User: A phenylalanine on a helix marks the binding site on this target, the heme biosynthesis protein HemY from Bacillaceae. The binder is a nanobody, numbered sequentially rather than by an antibody scheme.

Target: MNITITGKAINELNKKIGEQNGILKIKYEIDDNEFFGCAGGIPTLWFVSSAEENNDQLFDTNNRAVLMEKSKLLFFEKELKIDFSNAANSFQLVSPERIINGRMAFINKVK

Starting nanobody: QVQLQESGGGLVQAGGSLRLSCAASGYINNIYSMFWYRQAPGKEREFVAAIKSDGAYKYADSVKGRFTISRDNAKNTVYLQMNSLKPEDTAVYYCAAAQYVRGIVYIWWGQGTQVTVSS

Predicted complex (target, then binder):
Amino acid sequence: MNITITGKAINELNKKIGEQNGILKIKYEIDDNEFFGCAGGIPTLWFVSSAEENNDQLFDTNNRAVLMEKSKLLFFEKELKIDFSNAANSFQLVSPERIINGRMAFINKVK
Amino acid sequence: QVQLQESGGGLVQAGGSLRLSCAASGYINNIYSMFWYRQAPGKEREFVAAIKSDGAYKYADSVKGRFTISRDNAKNTVYLQMNSLKPEDTAVYYCAAAQYVRGIVYIWWGQGTQVTVSS
Repeated sequence: MNITITGKAINELNKKIGEQNGILKIKYEIDDNEFFGCAGGIPTLWFVSSAEENNDQLFDTNNRAVLMEKSKLLFFEKELKIDFSNAANSFQLVSPERIINGRMAFINKVK
Repeated sequence: QVQLQESGGGLVQAGGSLRLSCAASGYINNIYSMFWYRQAPGKEREFVAAIKSDGAYKYADSVKGRFTISRDNAKNTVYLQMNSLKPEDTAVYYCAAAQYVRGIVYIWWGQGTQVTVSS
């Protein structure tokens, strides 16, 4: 899994996080597995205080390291980019050939 | 590859009703869930309702009993019937679709439709 973070995304992360201690996480957000099913969920960007030891894996990037859930890696392409769209005022998760989630929410779980 | 087009937004007085539509086109195979989200000025985007291809549905607590999501599979269109509207329901409403293609998940978004509820 190769993850990069664009300059626009880095700038926006710095604005939203400031000097807080934490780790970025690409969360495959599933509120109800029964409702969303095995493929269900929406990629969401979390800022968390710690990794979940049983299921989180840390990936180095060109900037902040990023956690992903081991059990959810199969739903993602192997190359990912975290970008920020000024037009949508939103983070985006993209792959080399397409946008995976063009309006990816950012949720600060440290506060 | 998937295009979502919302319609049906507008201005309505409190207590009124609107019906939103979201038509899906393009490569719509294996869309397993469609969603409504909304975002008011200065607030975070919030979940409103979802419907699966098998007809199962879910609502946010704030809209239960007032909003109804439905789907017309023949038209690949999802509807949101909004009754007993409140000023707090004022937002841009976004349609989203989750698609499963060869093991990979993709999320598609519409451009949004404005709903304004005046007191």

How do they meet?

Model: Every structure and every mutation's effect here comes from a computed prediction, not a measurement. The nanobody's third binding loop, CDR3, forms backbone hydrogen bonds with that phenylalanine, target Phe75, and with target Ile100. CDR1 lies against target Ala39, Gly40 and Ile42, CDR2 covers target Phe35, and the framework reaches target Arg103.

User: Take the best design so far as the baseline at each step. Should Gly103→Phe with Ile107→Arg be avoided in the nanobody?

Model: Yes, predicted binding drops. In CDR3, Gly103 only grazes the target, while Ile107 rests on target Ile42, Pro43 and Asn101 and makes the backbone bond to Ile100. The variant has no reliable placement, possibly because a charged arginine suits that largely nonpolar patch poorly.

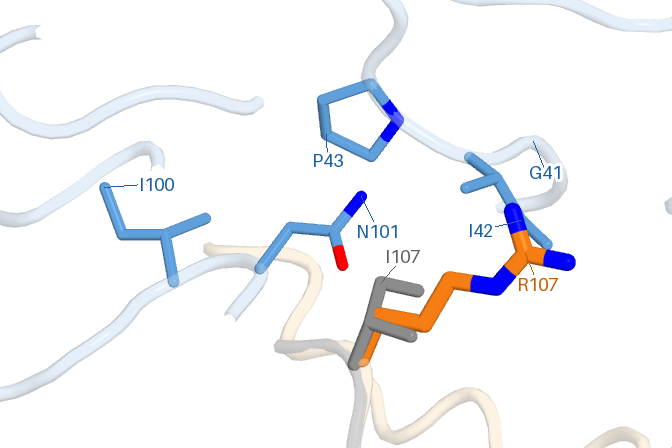
Ile107→Arg overlaid on the baseline pose near target Ile42 and Pro43, with the old side chain gray, the new one orange and target residues blue. Dashes in these pictures mark polar contacts in a single prediction; some don't hold up in repeat predictions, and the text doesn't count them.

User: Does the variant with Lys52→Val, Ala56→Gly and Ile107→Leu bind more tightly or more loosely?

Model: More loosely, by prediction. CDR2's Lys52 and Ala56 both touch target Phe35 in the baseline, and the lysine hydrogen-bonds to its backbone. Valine cannot make that side-chain bond, and leucine reshapes a CDR3 contact, but the new arrangement is too uncertain to interpret.

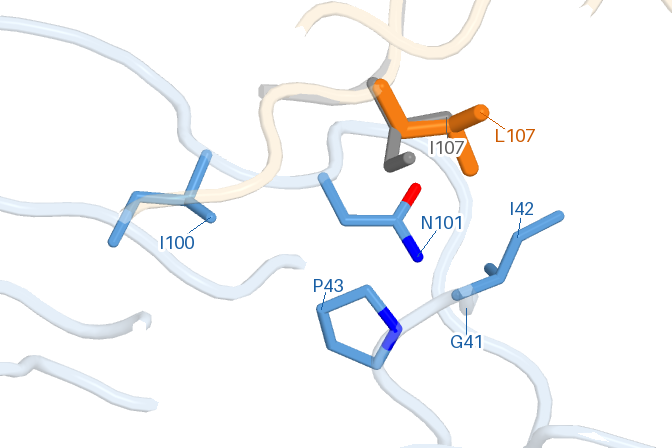
Ile107→Leu overlaid on the baseline pose near target Ile42, Pro43 and Asn101.

User: Gain, loss or no change from Phe35→Tyr with Tyr106→Val?

Model: A large predicted gain, and both enter the baseline. In CDR1, Tyr35 keeps target Ile42 but loses Phe36. In CDR3, Val106 gives up a hydrogen bond to target Glu77 and most of the packing against Arg98 and Ile100. Elsewhere, framework Glu44 gains a salt bridge to target Lys16, and Trp109 reaches target Ile42. The nanobody may settle better overall, though neither mutation can take sole credit.

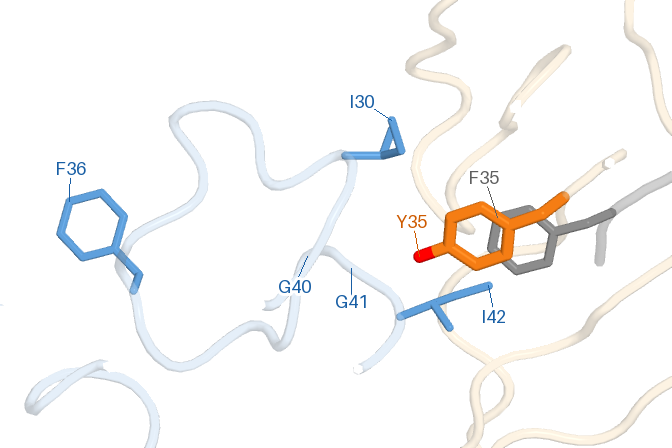
Binder Phe35→Tyr beside target Phe36, Gly40 and Ile42.

User: Do Tyr32→Asp, Lys52→Phe and Ile107→Leu make the binder less effective?

Model: Yes, far less effective in the prediction, with no dependable pose. Baseline Tyr32 in CDR1 hydrogen-bonds to the backbone of target Gly41, while Lys52 now has no stable partner. The short aspartate may miss that bond, and Leu107 may fit target Ile42 and Pro43 less well.

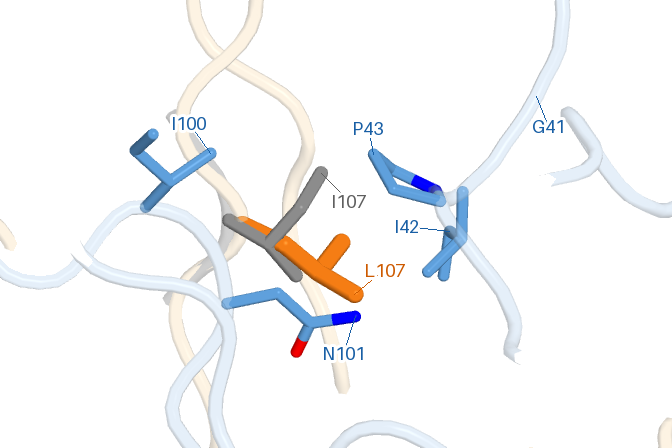
Ile107→Leu superimposed on the baseline pose beside target Gly41, Ile42 and Pro43.

User: Should Tyr35→His with Val101→Ile be avoided?

Model: Yes, modelled binding falls. His35 keeps target Ile42 and adds Phe36, while CDR3 position 101 only brushes target Arg98 either way. Binder Val106 gains contact with that arginine, but the Glu44 salt bridge and Trp109's contact with target Ile42 disappear, which may outweigh the additions.

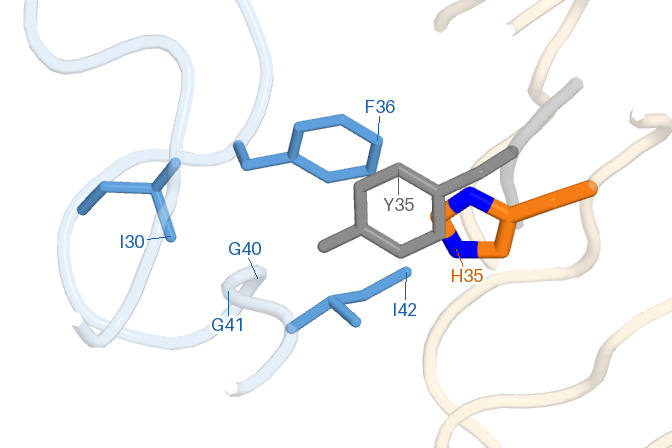
Tyr35→His beside target Phe36 and Ile42.

User: Is binding tighter or looser with Val105→Tyr and Ile107→Leu?

Model: Much looser, as computed. These CDR3 residues make the baseline's backbone bonds to target Phe75 and Ile100. Valine and isoleucine branch close to the backbone and favor an extended chain, so replacing both may disturb that pairing. No trustworthy pose emerges to confirm it.

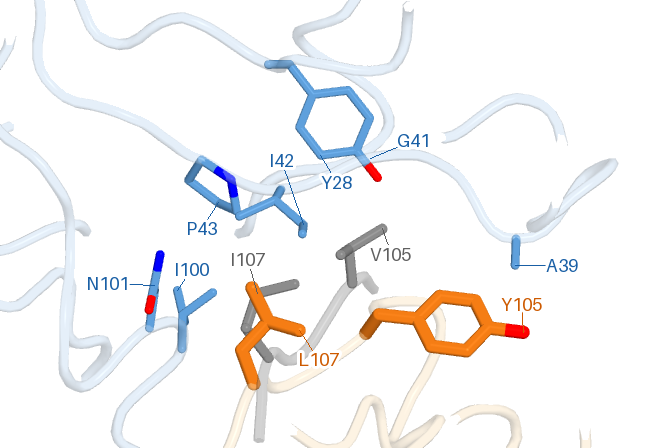
Val105→Tyr and Ile107→Leu among target Tyr28, Ile42, Pro43 and Ile100.

User: Gain, loss or no change from Ala50→Val, Lys52→His and Tyr100→Asn?

Model: A large predicted loss, leaving the placement uncertain. Neither CDR2 residue holds a steady contact in the baseline, whereas CDR3's Tyr100 leans on target Phe75. Losing that aromatic contact is a plausible cause, though it is not isolated.

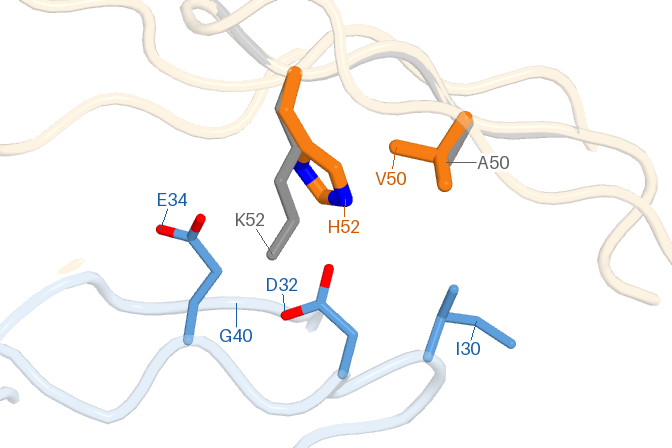
Ala50→Val and Lys52→His overlaid on the baseline pose near target Ile30, Asp32 and Glu34.

User: Do Tyr35→Thr and Gly103→Phe render the binder less effective?

Model: No, it is predicted to be about equally effective, and the baseline stays. Thr35 loses target Ile42, and Phe103 merely skims target Leu74, Phe75 and Phe76. New contacts from Lys58 to target Asp32 and from Val106 to target Ile100 may offset lost framework contacts with target Lys16 and Arg103. This tolerance of Phe103 points to Arg107 as the likelier problem in the first step.

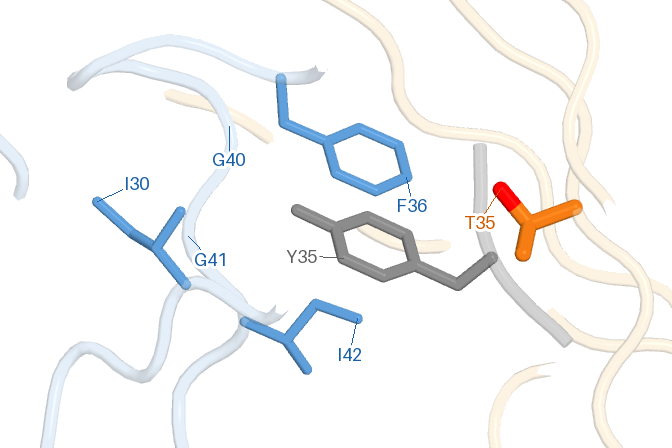
Tyr35→Thr near target Phe36 and Ile42.

User: Should Tyr35→Lys with Ile107→Leu be avoided?

Model: Yes, expected binding drops sharply. Both original residues press against target Ile42, and the variant finds no convincing pose. Lysine may bring charge onto a nonpolar surface. Leu107 is also suspect, since it recurs in weaker variants, although always alongside other mutations.

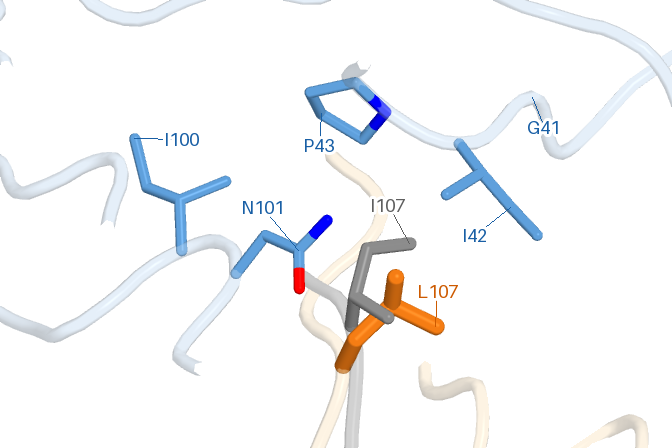
Ile107→Leu beside target Ile42, Pro43 and Ile100.

User: Do Ile104→Leu and Val105→Phe tighten or loosen binding?

Model: They loosen it greatly in the model. Baseline Ile104 in CDR3 spans target Phe75, Phe76 and Glu77, and Val105 pairs with the Phe75 backbone. The new contacts are unresolved, but a bulky ring could crowd that close approach.

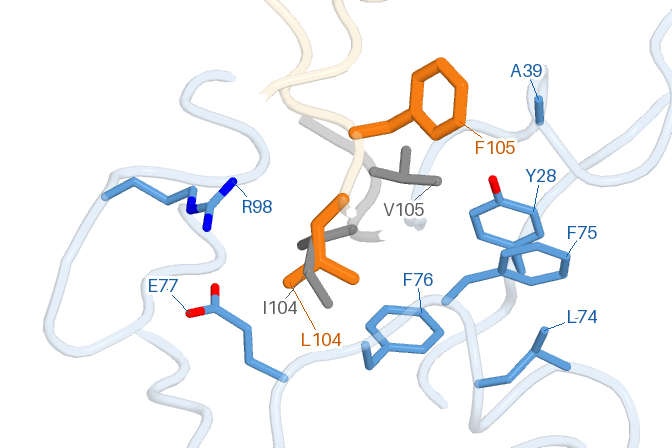
Ile104→Leu and Val105→Phe near target Tyr28, Phe75, Phe76 and Glu77.

User: Gain, loss or no change from Ser33→Thr, Tyr35→Phe and Ile104→Val?

Model: A large computed gain, and all three carry forward. Where CDR1's Ser33 has no lasting contact, Thr33 nestles against target Gly40 and hydrogen-bonds to its backbone, which glycine leaves accessible. Binder Phe35 touches target Ile30 as well as Ile42, and Val104 keeps the same partners as isoleucine. The threonine bond is an attractive explanation, but the credit belongs to the set.

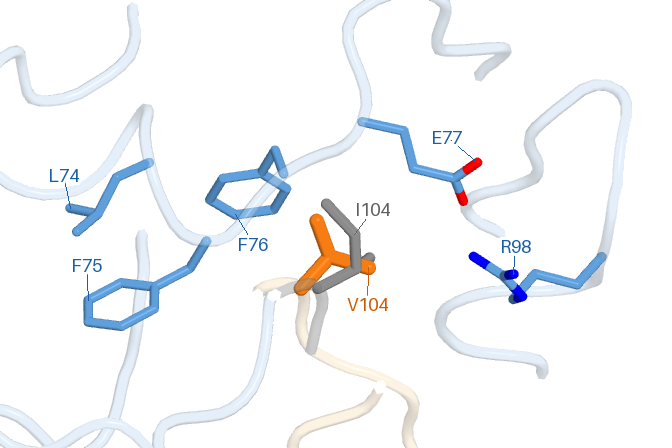
Ile104→Val beside target Phe75, Phe76 and Glu77.

User: Do Tyr57→Thr, Lys58→Asn and Val105→Tyr make the binder less effective?

Model: Yes, much less effective by prediction, with no settled pose. In CDR2, Tyr57 hardly meets the target, but Lys58 lies on target Ile30 and Phe35 and forms a salt bridge with Asp32, which neutral asparagine cannot keep. Tyrosine may also be too large where Val105 now sits against target Tyr28 and Pro43.

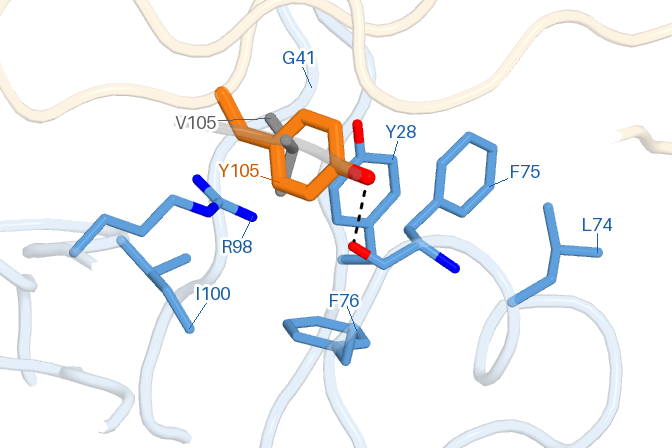
Val105→Tyr near target Tyr28, Phe75 and Ile100.

User: Should the combination of Thr33→Glu, Tyr57→Arg and Tyr100→Ala be avoided?

Model: Yes, predicted binding falls steeply. Glutamate lacks threonine's hydroxyl for bonding to target Gly40, and alanine removes the ring that covers target Ala39 and Phe75. Position 57 has little contact to lose. Without a reliable new pose, these remain possible reasons.

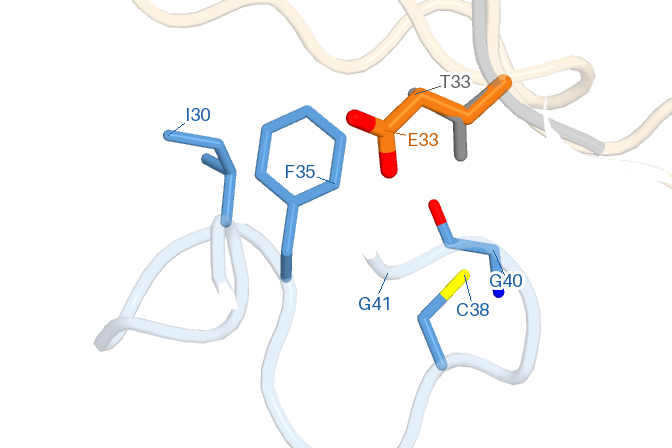
Thr33→Glu overlaid on the baseline pose near target Cys38, Gly40 and Gly41.

User: Does Ala98→Leu with Val104→Ile bind more tightly or more loosely?

Model: Far more loosely, as modelled. CDR3's Ala98 fits against target Gly40, whereas leucine only grazes that loop. Thr33 loses its hold on the same glycine, and Tyr32 leaves target Ala39, although bonds form to the backbones of target Phe35 and Arg103. Position 104 keeps its partners, so the larger leucine probably displaces CDR1.

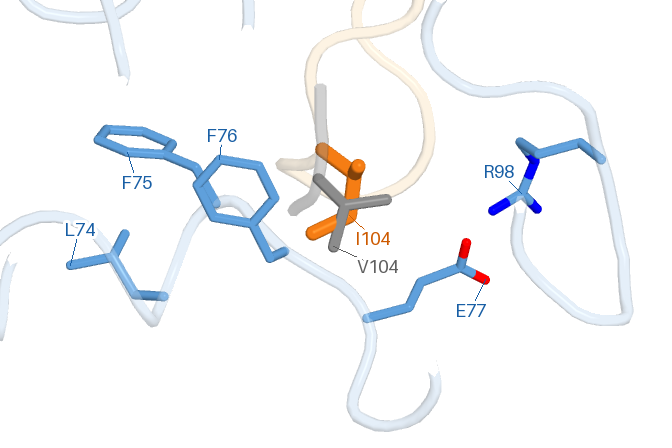
Val104→Ile beside target Phe75, Phe76 and Glu77.

User: Gain, loss or no change from Tyr57→Thr, Val104→Leu and Val105→Tyr?

Model: A large expected loss, and the variant cannot be placed with confidence. Tyr57 is peripheral, but the two valines lie along target Tyr28, Pro43 and Phe75 through Glu77. Enlarging them may again obstruct CDR3's backbone pairing.

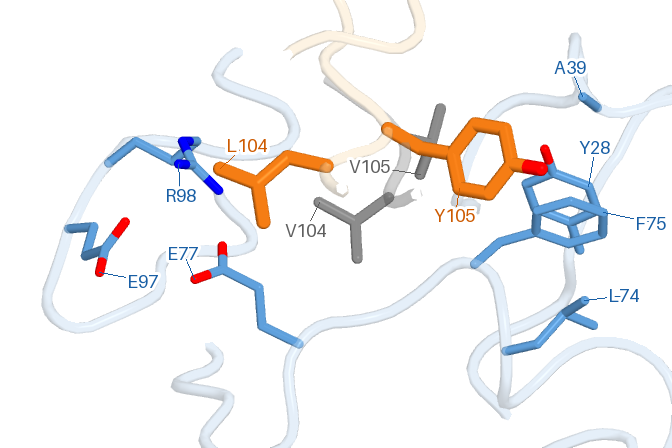
Val104→Leu and Val105→Tyr overlaid on the baseline pose near target Tyr28, Phe75 and Glu77.

User: Do Tyr100→Leu, Val105→Ile and Ile107→Pro leave the binder less effective?

Model: Yes, far less effective as computed, with no clear pose. Proline has no backbone NH to donate, which could break the pairing with target Ile100. The other mutations remove a ring from beside target Phe75 and add bulk near Tyr28, so the cause may be shared.

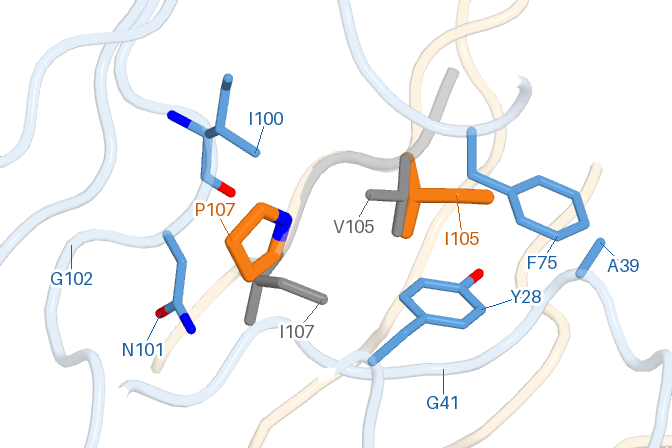
Val105→Ile and Ile107→Pro overlaid on the baseline pose near target Tyr28, Phe75 and Ile100.

User: Should Thr33→Gln, Val104→Glu and Val105→Trp together be avoided?

Model: Yes, predicted binding drops greatly, and the nanobody docks differently. Position 33 moves from target Gly40 to Phe35 and Phe36. Glu104 forms a salt bridge with target Lys27 but sits near the like-charged Glu69, while Trp105 meets target Phe36 and Lys72. These contacts apparently fail to replace the grip around target Phe75.

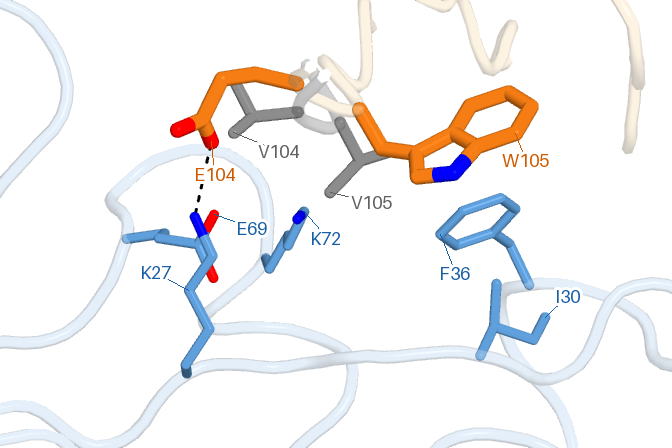
Val104→Glu and Val105→Trp near target Lys27, Phe36, Glu69 and Lys72, with the old binder overlaid on the new pose.

User: Is binding tighter or looser with Phe35→Tyr and Gly103→Tyr?

Model: Much looser, by prediction. Tyr103, like glycine, scarcely reaches target Leu74 and Phe75. Tyr35 loses target Ile30 and hydrogen-bonds to the Gly40 backbone, while binder Thr33 loses its bond there. The two hydroxyls may compete, which would explain why Tyr35 features in a gain before Thr33 is present, but a cost from Tyr103 cannot be excluded.

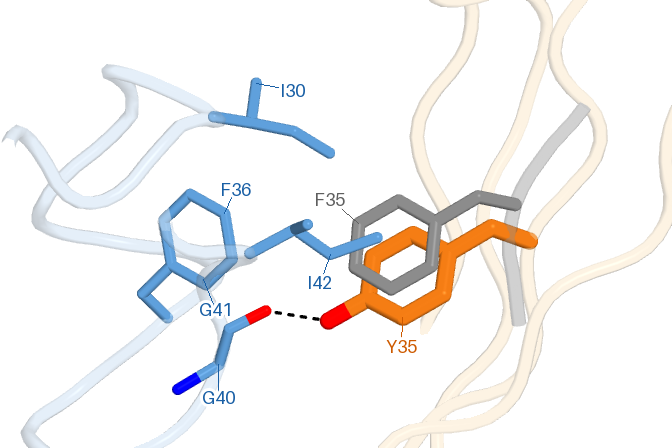
Binder Phe35→Tyr beside target Ile30, Gly40 and Ile42.

User: Which design comes out best overall?

Model: The one from step eleven, predicted to bind far better than the start. It carries Ser33→Thr, Ile104→Val and Tyr106→Val, with position 35 back at phenylalanine.

Final nanobody: QVQLQESGGGLVQAGGSLRLSCAASGYINNIYTMFWYRQAPGKEREFVAAIKSDGAYKYADSVKGRFTISRDNAKNTVYLQMNSLKPEDTAVYYCAAAQYVRGVVVIWWGQGTQVTVSS

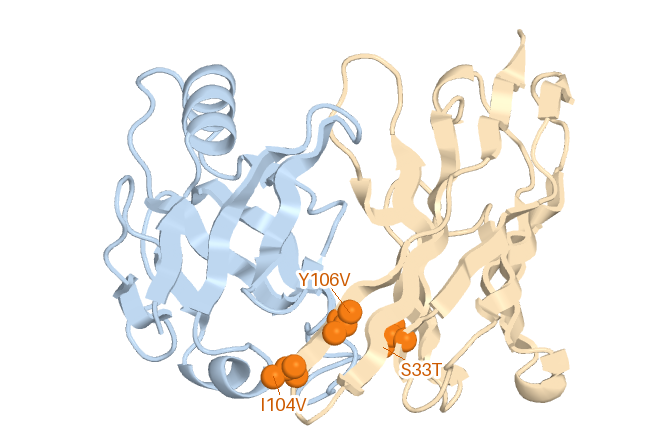
The whole final complex, with the target pale blue, the binder pale orange and side chains that differ from the start as orange spheres.

User: What does this target want from a binder?

Model: The predictions favor a CDR3 with compact, branched, nonpolar side chains from 104 to 107, where Val105 and Ile107 pair with the backbones of target Phe75 and Ile100. Binder Tyr100 adds an aromatic contact with that phenylalanine. Around target Gly40, they favor a short hydroxyl-bearing residue at binder position 33 and a small alanine at 98, with binder Phe35 covering target Ile30 and Ile42. Framework Tyr37 and Trp109 also enclose target Ile42, while binder Glu44 and Lys58 supply opposite charges for target Lys16 and Asp32.

They disfavor aromatic bulk at binder position 105, replacing Ile107 even with leucine, removing the ring at 100, enlarging 98, long polar residues at 33, and Tyr35 alongside Thr33. Each step combines mutations, so the best-supported cautions are the recurring ones: keep valine at 105 and isoleucine at 107.